The target is a KTSC domain-containing protein from Sphingobacteriales.

Target sequence: MPSAVIKSYRYDGDTQIFEVVYHSGKVYHYLNVPESEYRLFKATMVKGIWFNRHIKNKYAFKEVTPGLNQTDLFTT

Starting antibody Fv, numbered sequentially along each chain: VH: QVQLVQSGAEVKKPGASVKVSCKASGYTFTDLSMNWMRQAPGQGLEWMGWISDLNDEITYADKFQGRVTFTLDTSISTAYMELSRLRSDDTAVYYCARKRPNSGTAALAYWGQGTLVTVSS VL: DVVMTQSPLSLPVTLGQPASISCRSSQSLYNIYGITYLHWYLQKPGQSPQLLIYLVSNRASGVPDRFSGSGSGTDFTLKISRVEAEDVGVYYCMQHLGITETFGQGTKLEIK

This is the structural model for those sequences.
């Protein structure tokens, strides 16, 4: 079974918001993610697996709908 | 206690460059993010941009794009702002400031003491 | 770019009287997170700016309860219920929407 595969990511340490873009085109922003969690994610060789175990089910999130006129902290 | 200590006042001629340093101390975080502002005499605060080692990101406010450069030296916990092709209207107090770590508020909680840069012929 | 407009720019106030400062953004500061990154700073004469109010309405540590912040969307207000001599200085609102940050022009509060 194919799992969601992370295409790209970005983290804002000042707001503790972690953006994940999947190859499916889905975009999620995870909230209140500590910098220490992000540093561990950055360091891992198996980012998709690590993310699913440590972030995906632990932090609240919002789905960002690409192409909608939504306001987030990574673009204006 | 978190502290931001800036380099001393500078007097420059038009056309020169100035490099202001901002040394951070009193915290254990490896991330060196820093915001830069300036304030001309009798005027308001103006955001110049920021730099972050965590994300390898730099943003320059449009007004300063092409004249300002931010750099970090993480080995000595110091941020630098260099402004080139100085004009008399670049005379201002330059501030570094950092957002509160691990808060998520994005508020500028810590400010340097300011560095006066005077540009005169 | 988001432009922050403060009014008034000069605010003479009698000691003990209330004061109110308006800050308006050129576009909504709503975001998908439901968190409004609008902050207020006070620069007392001869000092660096200091954080006063964060996230619209939260007082920073050590800020007296006579200071309050409110607002949403494009319109924000800082209120001082009873002005004291130590409140003299320039008040700035500041926004963080997207990757840029901007200050209002400042409001100079003076005792008349």
């Amino acid at each position: 079974m194919p799992s969601a595969v992370i295409k790209s990511y970005r983290y804002d340490g000042d707001t503790q918001i972690f953006e994940v873009v999947y190859h499916s085109g889905k975009v999620y922003h995870y909230l209140n993610v500590p910098e220490s969690e992000y540093r561990l994610f950055k360091a891992t060789m198996v980012k998709g697996i690590w993310f699913n175990r440590h972030i995906k089910n632990k932090y609240a999130f919002k789905e960002v709908t690409p192409g909608l006129n939504q306001t987030d902290l990574f673009t204006t | 206690q978190v502290q931001l200590v800036q380099s001393g006042a500078e007097v420059k001629k038009p056309g020169a460059s100035v490099k202001v340093s901002c040394k951070a101390s009193g915290y254990t975080f490896t991330d060196l993010s820093m915001n830069w502002m300036r304030q001309a005499p009798g005027q308001g605060l103006e955001w110049m941009g920021w730099i972050s080692d965590l994300n390898d990101e730099i943003t320059y406010a449009d007004k300063f794009q092409g004249r300002v450069t931010f750099t970090l030296d993480t080995s000595i916990s110091t941020a630098y702002m260099e402004l080139s092709r100085l004009r008399s209207d670049d005379t201002a107090v330059y501030y570094c400031a950092r957002k509160r770590p691990n808060s998520g508020t994005a508020a500028l909680a810590y400010w340097g003491q300011g560095t006066l840069v005077t540009v005169s012929s | 770019d988001v432009v922050m407009t403060q009014s008034p720019l000069s605010l003479p106030v009698t000691l003990g009287q209330p004061a109110s400062i308006s800050c308006r953004s050129s576009q909504s500061l709503y975001n998908i997170y439901g968190i409004t990154y609008l902050h207020w700073y006070l620069q007392k004469p001869g000092q660096s700016p200091q954080l006063l109010i964060y996230l619209v309405s939260n007082r920073a540590s050590g800020v007296p309860d006579r200071f309050s912040g409110s607002g949403s969307g494009t319109d924000f207000t800082l209120k001082i219920s009873r002005v004291e001599a130590e409140d003299v200085g320039v008040y700035y609102c500041m926004q963080h929407l997207g990757i840029t940050e901007t200050f209002g022009q400042g409001t100079k509060l003076e005792i008349k």

All structures and effects on binding described here come from computation, not from experiment.

## Trial 1: Heavy-chain N55K and K99R, light-chain Y33M

For the variant with heavy-chain N55K and K99R and light-chain Y33M, the predicted strength of binding shrinks relative to the starting design. Originally, heavy-chain N55 in CDR-H2 hydrogen-bonds to the backbone of target Y11, and heavy-chain K99 in CDR-H3 forms a salt bridge with target D14. Light-chain Y33 in CDR-L1 nestles among target I17, H29, L31, D72 and L73. The variant cannot be placed reliably, so its contacts are unknown, and no single mutation can be blamed. The starting design remains the current lead.

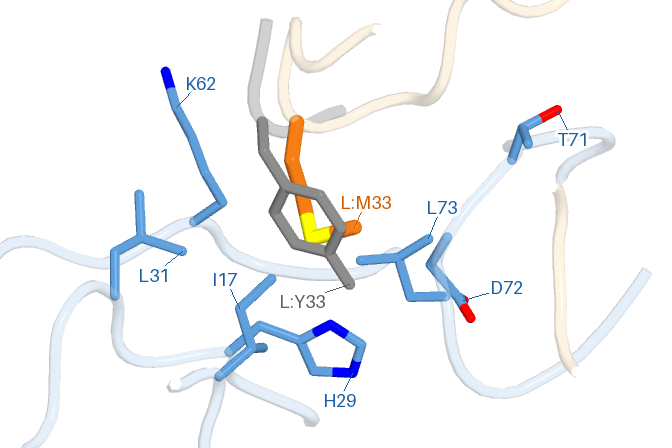
Light-chain Y33M is overlaid on the earlier pose, with the old side chain gray, the new one orange, and target residues including I17, H29 and L73 blue. Here and below, any dashes link polar atoms that lie close in one sampled model; the text follows the consensus of the predictions, so the two can differ.

## Trial 2: Light-chain Y33K and Y37F

Following light-chain Y33K and Y37F, the target is expected to be bound less well than by the current lead. Light-chain Y33 hydrogen-bonds to target H29 and the backbone of target L73, while its CDR-L1 neighbor Y37 rests against target T15 and L73. No dependable pose emerges for the variant. A charged lysine may suit this largely nonpolar patch poorly, though the hydroxyl removed by Y37F could also matter. Neither mutation is kept.

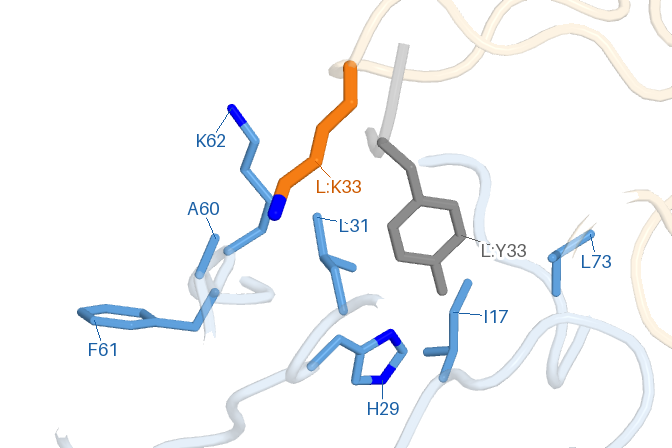
Light-chain Y33K is superimposed on the earlier pose beside target I17, H29, L31 and L73.

## Trial 3: Light-chain I32V and L97Y

Owing to light-chain I32V and L97Y, the modelled complex weakens. Light-chain I32 in CDR-L1 lies against target Q70 and D72 and shares a backbone hydrogen bond with target T71, which light-chain L97 in CDR-L3 also touches. Trimming one side chain while enlarging the other may spoil the fit along this loop, but the variant's placement is too uncertain to tell. Both mutations are dropped.

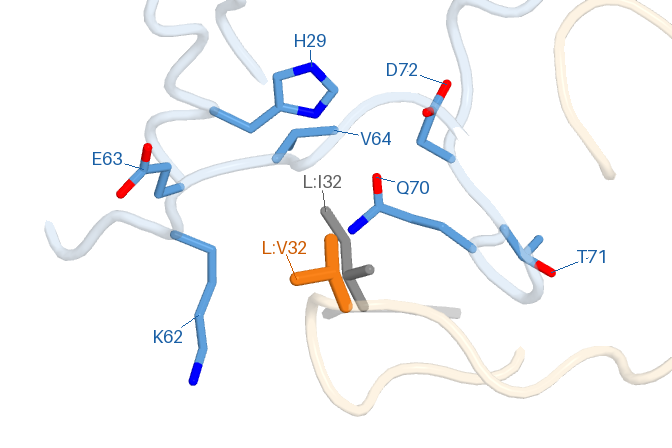
Light-chain I32V is shown near target Q70, T71 and D72.

## Trial 4: Light-chain Y30D and Y37R

The binding prediction for light-chain Y30D and Y37R is a loss. In the current lead, light-chain Y30 only grazes target T71, whereas light-chain Y37 sits against target T15 and L73. Both mutations exchange a CDR-L1 ring for a charge, which may be costly beside a leucine. Without a trustworthy pose the cause stays open, and the current lead stands.

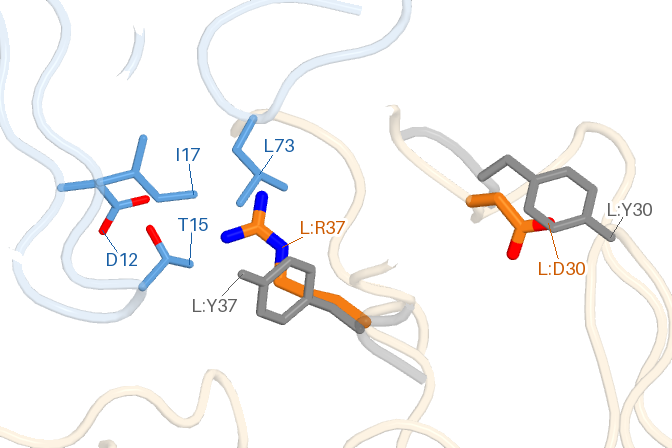
Light-chain Y37R and Y30D are laid onto the earlier pose with target D12, T15, I17 and L73.

## Trial 5: Light-chain I99Y

Consider light-chain I99Y. Relative to the current lead, predicted affinity is neither clearly raised nor lowered. The CDR-L3 isoleucine scarcely reaches target R10 and L73, while tyrosine contacts target R10 and F74 and hydrogen-bonds to that arginine. However, light-chain E101 now approaches target D14, and repulsion between these acids may offset the added contacts. The mutation is not carried forward.

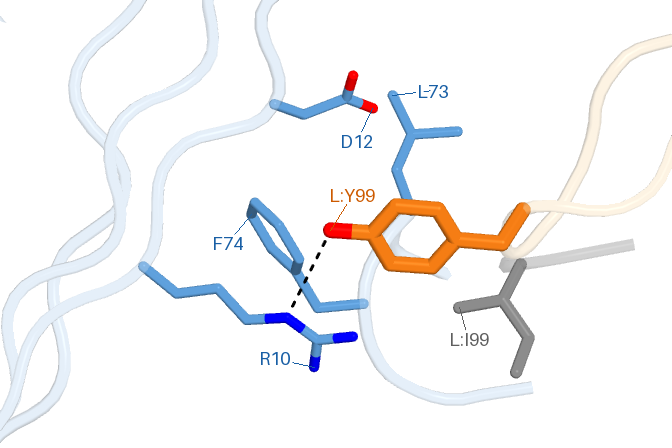
Light-chain I99Y appears with target R10, D12, L73 and F74.

## Trial 6: Heavy-chain N55T, light-chain H96R

Combining heavy-chain N55T with light-chain H96R is predicted to improve binding. Threonine trades the asparagine's hydrogen bond to the target Y11 backbone for packing against that residue. In CDR-L3, histidine only brushes target D12, T15 and L73, but the longer, positive arginine forms a salt bridge with target D12. Heavy-chain D56 also gains a salt bridge with target K42. Better charge pairing is a plausible explanation, although neither mutation is tested alone. Both enter the current lead.

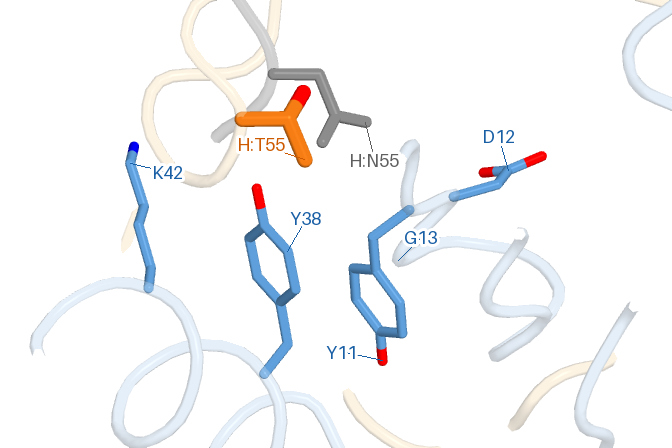
Heavy-chain N55T is shown beside target Y11, Y38 and K42.

## Trial 7: Light-chain I32Y

For the light-chain I32Y variant, the computed strength of binding falls. Tyrosine keeps contact with target Q70, extends to target K62, E63 and V64, and hydrogen-bonds to the E63 backbone. In exchange, it gives up isoleucine's contact with target D72 and its backbone hydrogen bond with target T71. Light-chain Y33 also loses its bond to the target L73 backbone. The larger ring seems to disturb the loop's alignment, and isoleucine stays.

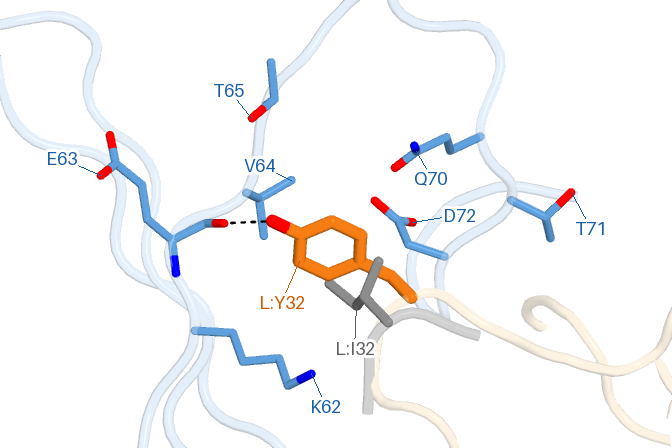
Light-chain I32Y is drawn with target K62, E63, V64, Q70 and T71.

## Trial 8: Heavy-chain S33N, D56L and G104P

Following heavy-chain S33N, D56L and G104P, the target is predicted to be bound better than by the current lead. In CDR-H1, serine hardly reaches target D14, whereas asparagine lies against it and hydrogen-bonds to target D12 and D14. In CDR-H3, proline turns glycine's glancing contact with target Q16 into packing and may stiffen the loop. The CDR-H2 leucine forfeits the salt bridge with target K42 and finds no stable partner.

Elsewhere, heavy-chain L32 meets target E35, heavy-chain T55 meets target Y38, and heavy-chain D31 no longer has its charge close to that of target E35. All three mutations are carried forward, though a net gain does not show that each one helps.

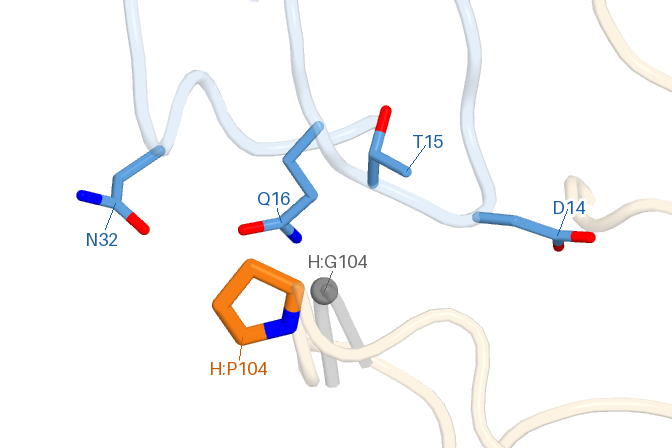
Heavy-chain G104P is shown with target D14, T15, Q16 and N32.

## Trial 9: Light-chain Y33F

Owing to light-chain Y33F, the modelled complex weakens sharply. Phenylalanine keeps the ring but lacks the hydroxyl that lets tyrosine's side chain form hydrogen bonds, and the variant has no reliable pose. This suggests that the bonds to target H29 and the L73 backbone are central to anchoring CDR-L1. Tyrosine is retained.

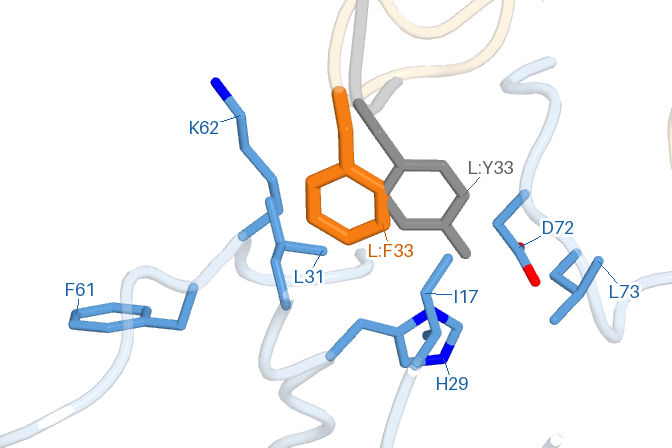
Light-chain Y33F is overlaid on the earlier pose among target I17, H29, L31 and L73.

## Trial 10: Light-chain N31H

The binding prediction for light-chain N31H is a large loss. The CDR-L1 asparagine rests against target T71, while histidine contacts target L73 instead, and light-chain R96 gains packing with target D14. The bulkier ring may fit this loop poorly, but these modest shifts do not explain the size of the loss. The current lead is unchanged.

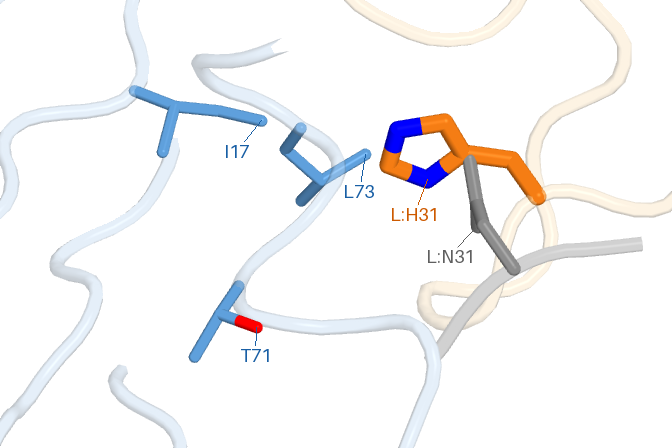
Light-chain N31H appears beside target I17, T71 and L73.

## Trial 11: Heavy-chain K99P and P104G, light-chain Y33F

Consider heavy-chain K99P and P104G with light-chain Y33F. Predicted affinity is greatly lowered. In the current lead, heavy-chain K99 hydrogen-bonds to the target G13 backbone, touches target D14 and forms a salt bridge with target E35. Proline lacks that charge and reach, while P104G removes the ring resting on target Q16. The variant's binding geometry is unresolved. Because light-chain Y33F alone is already very damaging, the cost of the other mutations cannot be separated. None is kept.

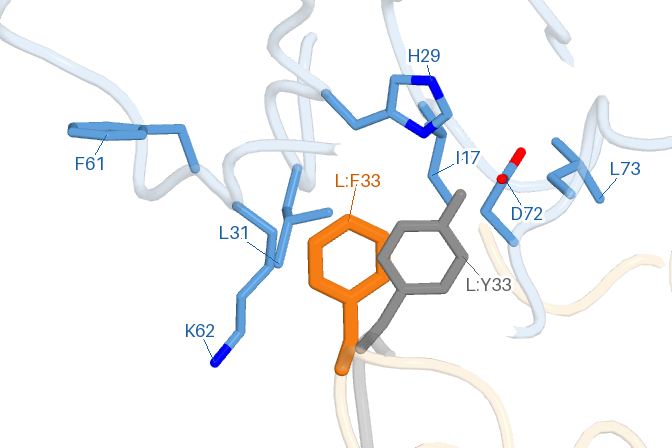
Light-chain Y33F from this variant is laid onto the earlier pose near target H29, D72 and L73.

## Trial 12: Heavy-chain N102Y and T105H, light-chain I32F

Together, heavy-chain N102Y and T105H and light-chain I32F are predicted to reduce binding greatly. Before and after mutation, CDR-H3 position 102 only skims target Q16 and E35, and position 105 skims target D14. Phenylalanine preserves isoleucine's contacts and adds target K62 and V64. Meanwhile, light-chain N31 loses target T71, heavy-chain L32 loses target E35, and heavy-chain N33 loses its hydrogen bond to target D12. The added bulk may unsettle the wider interface, and the variant is set aside.

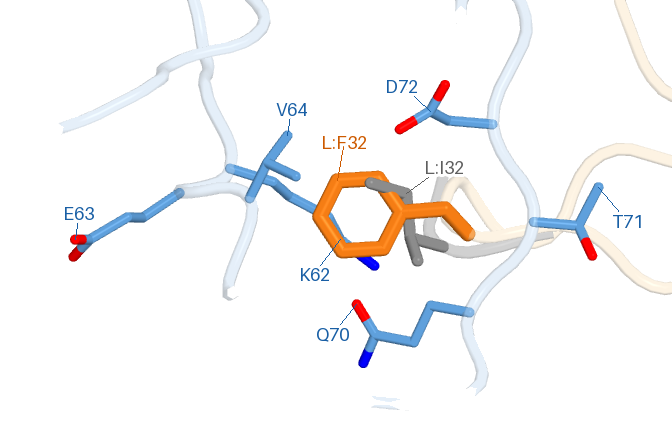
Light-chain I32F is shown with target K62, V64, Q70, T71 and D72.

## Trial 13: Heavy-chain N102A and T105R

For the heavy-chain N102A and T105R variant, the expected strength of binding declines. Alanine keeps asparagine's faint contact with target Q16 but not with target E35. Arginine, like the threonine it replaces, merely grazes target D14 and forms no salt bridge. These marginal contacts do not explain the result. Neither mutation is adopted.

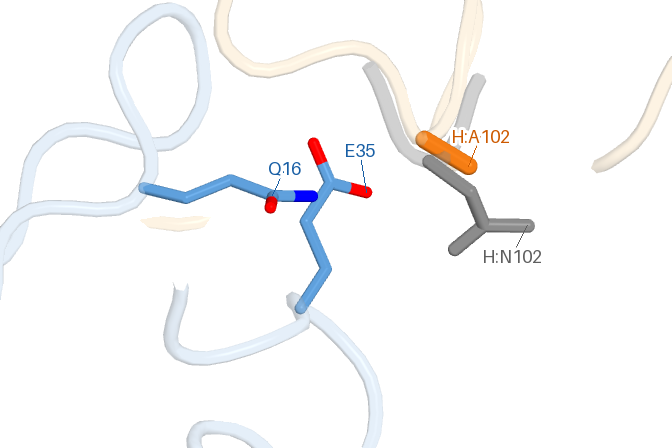
Heavy-chain N102A is drawn near target Q16 and E35.

## Trial 14: Heavy-chain W50N, light-chain R96Y and L97N

Following heavy-chain W50N and light-chain R96Y and L97N, the target is expected to be bound far less well than by the current lead. Light-chain R96 by now forms salt bridges with target D12 and D14. Tyrosine replaces these with a hydrogen bond to target D12 and packing against target D12 and T15. Light-chain L97N gives up contact with target T71, while heavy-chain position 50 in CDR-H2 is peripheral with either residue.

Heavy-chain T30 gains a backbone hydrogen bond to target R39, but heavy-chain D31 loses its salt bridge to that residue and nears the like charge of target E35. Heavy-chain N33 also loses its bond to target D12. Poorer charge pairing probably contributes, and all three mutations are discarded.

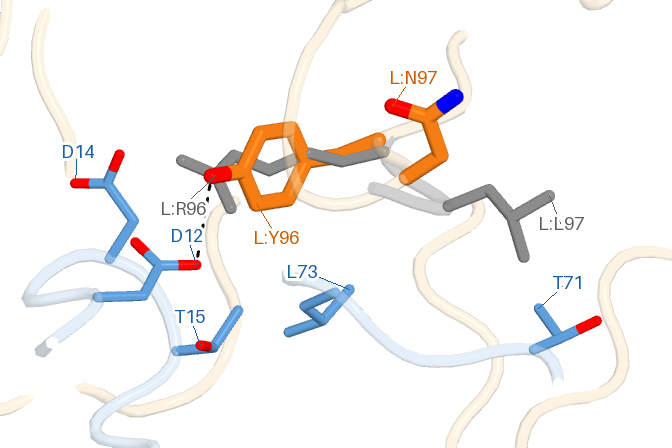
Light-chain R96Y and L97N appear with target D12, D14, T15, T71 and L73.

## Trial 15: Heavy-chain L56D

Owing to heavy-chain L56D, the modelled complex strengthens. Leucine has no lasting target contact, whereas aspartate restores the salt bridge with target K42, the likely source of the gain. Light-chain R96 also settles against target D14, and heavy-chain L32 leaves target E35. This reversal implies that trial 8 improved despite heavy-chain D56L, through S33N, G104P or both. The variant becomes the current lead.

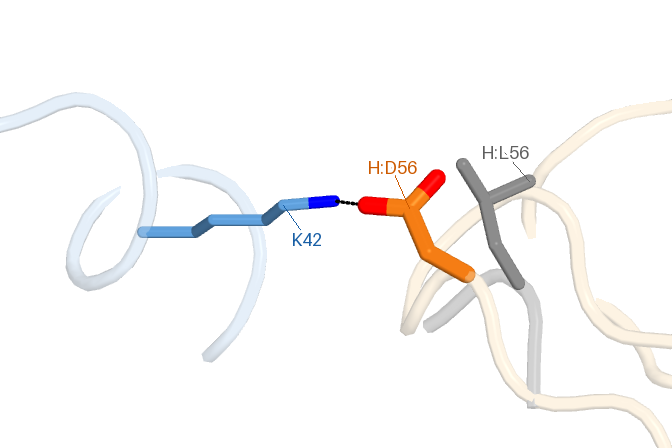
Heavy-chain L56D is shown beside target K42.

## The resulting design

The trial 15 variant ranks best overall, with predicted binding far better than the starting design's and a confidently modelled interface. It carries heavy-chain S33N, N55T and G104P and light-chain H96R.

Final sequence: VH: QVQLVQSGAEVKKPGASVKVSCKASGYTFTDLNMNWMRQAPGQGLEWMGWISDLTDEITYADKFQGRVTFTLDTSISTAYMELSRLRSDDTAVYYCARKRPNSPTAALAYWGQGTLVTVSS VL: DVVMTQSPLSLPVTLGQPASISCRSSQSLYNIYGITYLHWYLQKPGQSPQLLIYLVSNRASGVPDRFSGSGSGTDFTLKISRVEAEDVGVYYCMQRLGITETFGQGTKLEIK

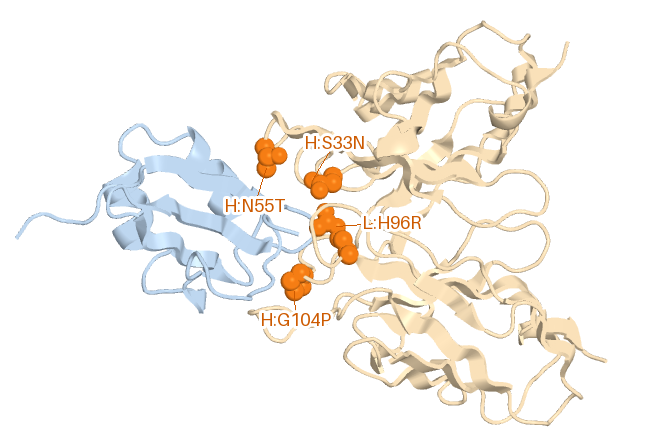
The whole final complex shows the target in pale blue and the binder in pale orange, with side chains that differ from the start as orange spheres.

The predictions favor hydrogen-bond donors and positive charge around target D12 and D14, supplied by heavy-chain N33, N35 and K99 and light-chain R96. They also favor acids opposite the target's basic residues: heavy-chain D56, D31 and E57 pair with target K42, R39 and R10, respectively, though only D56 is tested alone. Nonaromatic side chains provide nearby packing, with heavy-chain L54 and T55 against target Y11 and Y38, and heavy-chain P104 against target Q16 and N32.

Around target H29 and the loop from Q70 to L73, the predictions favor tyrosine with its hydroxyl at light-chain position 33, preceded by a compact asparagine at 31 and isoleucine at 32. They disfavor removing that hydroxyl, putting rings at light-chain positions 31 or 32, and exchanging the acid at heavy-chain position 56 for leucine. Extra contacts alone do not ensure better predicted binding, especially when they displace existing hydrogen bonds or bring like charges together.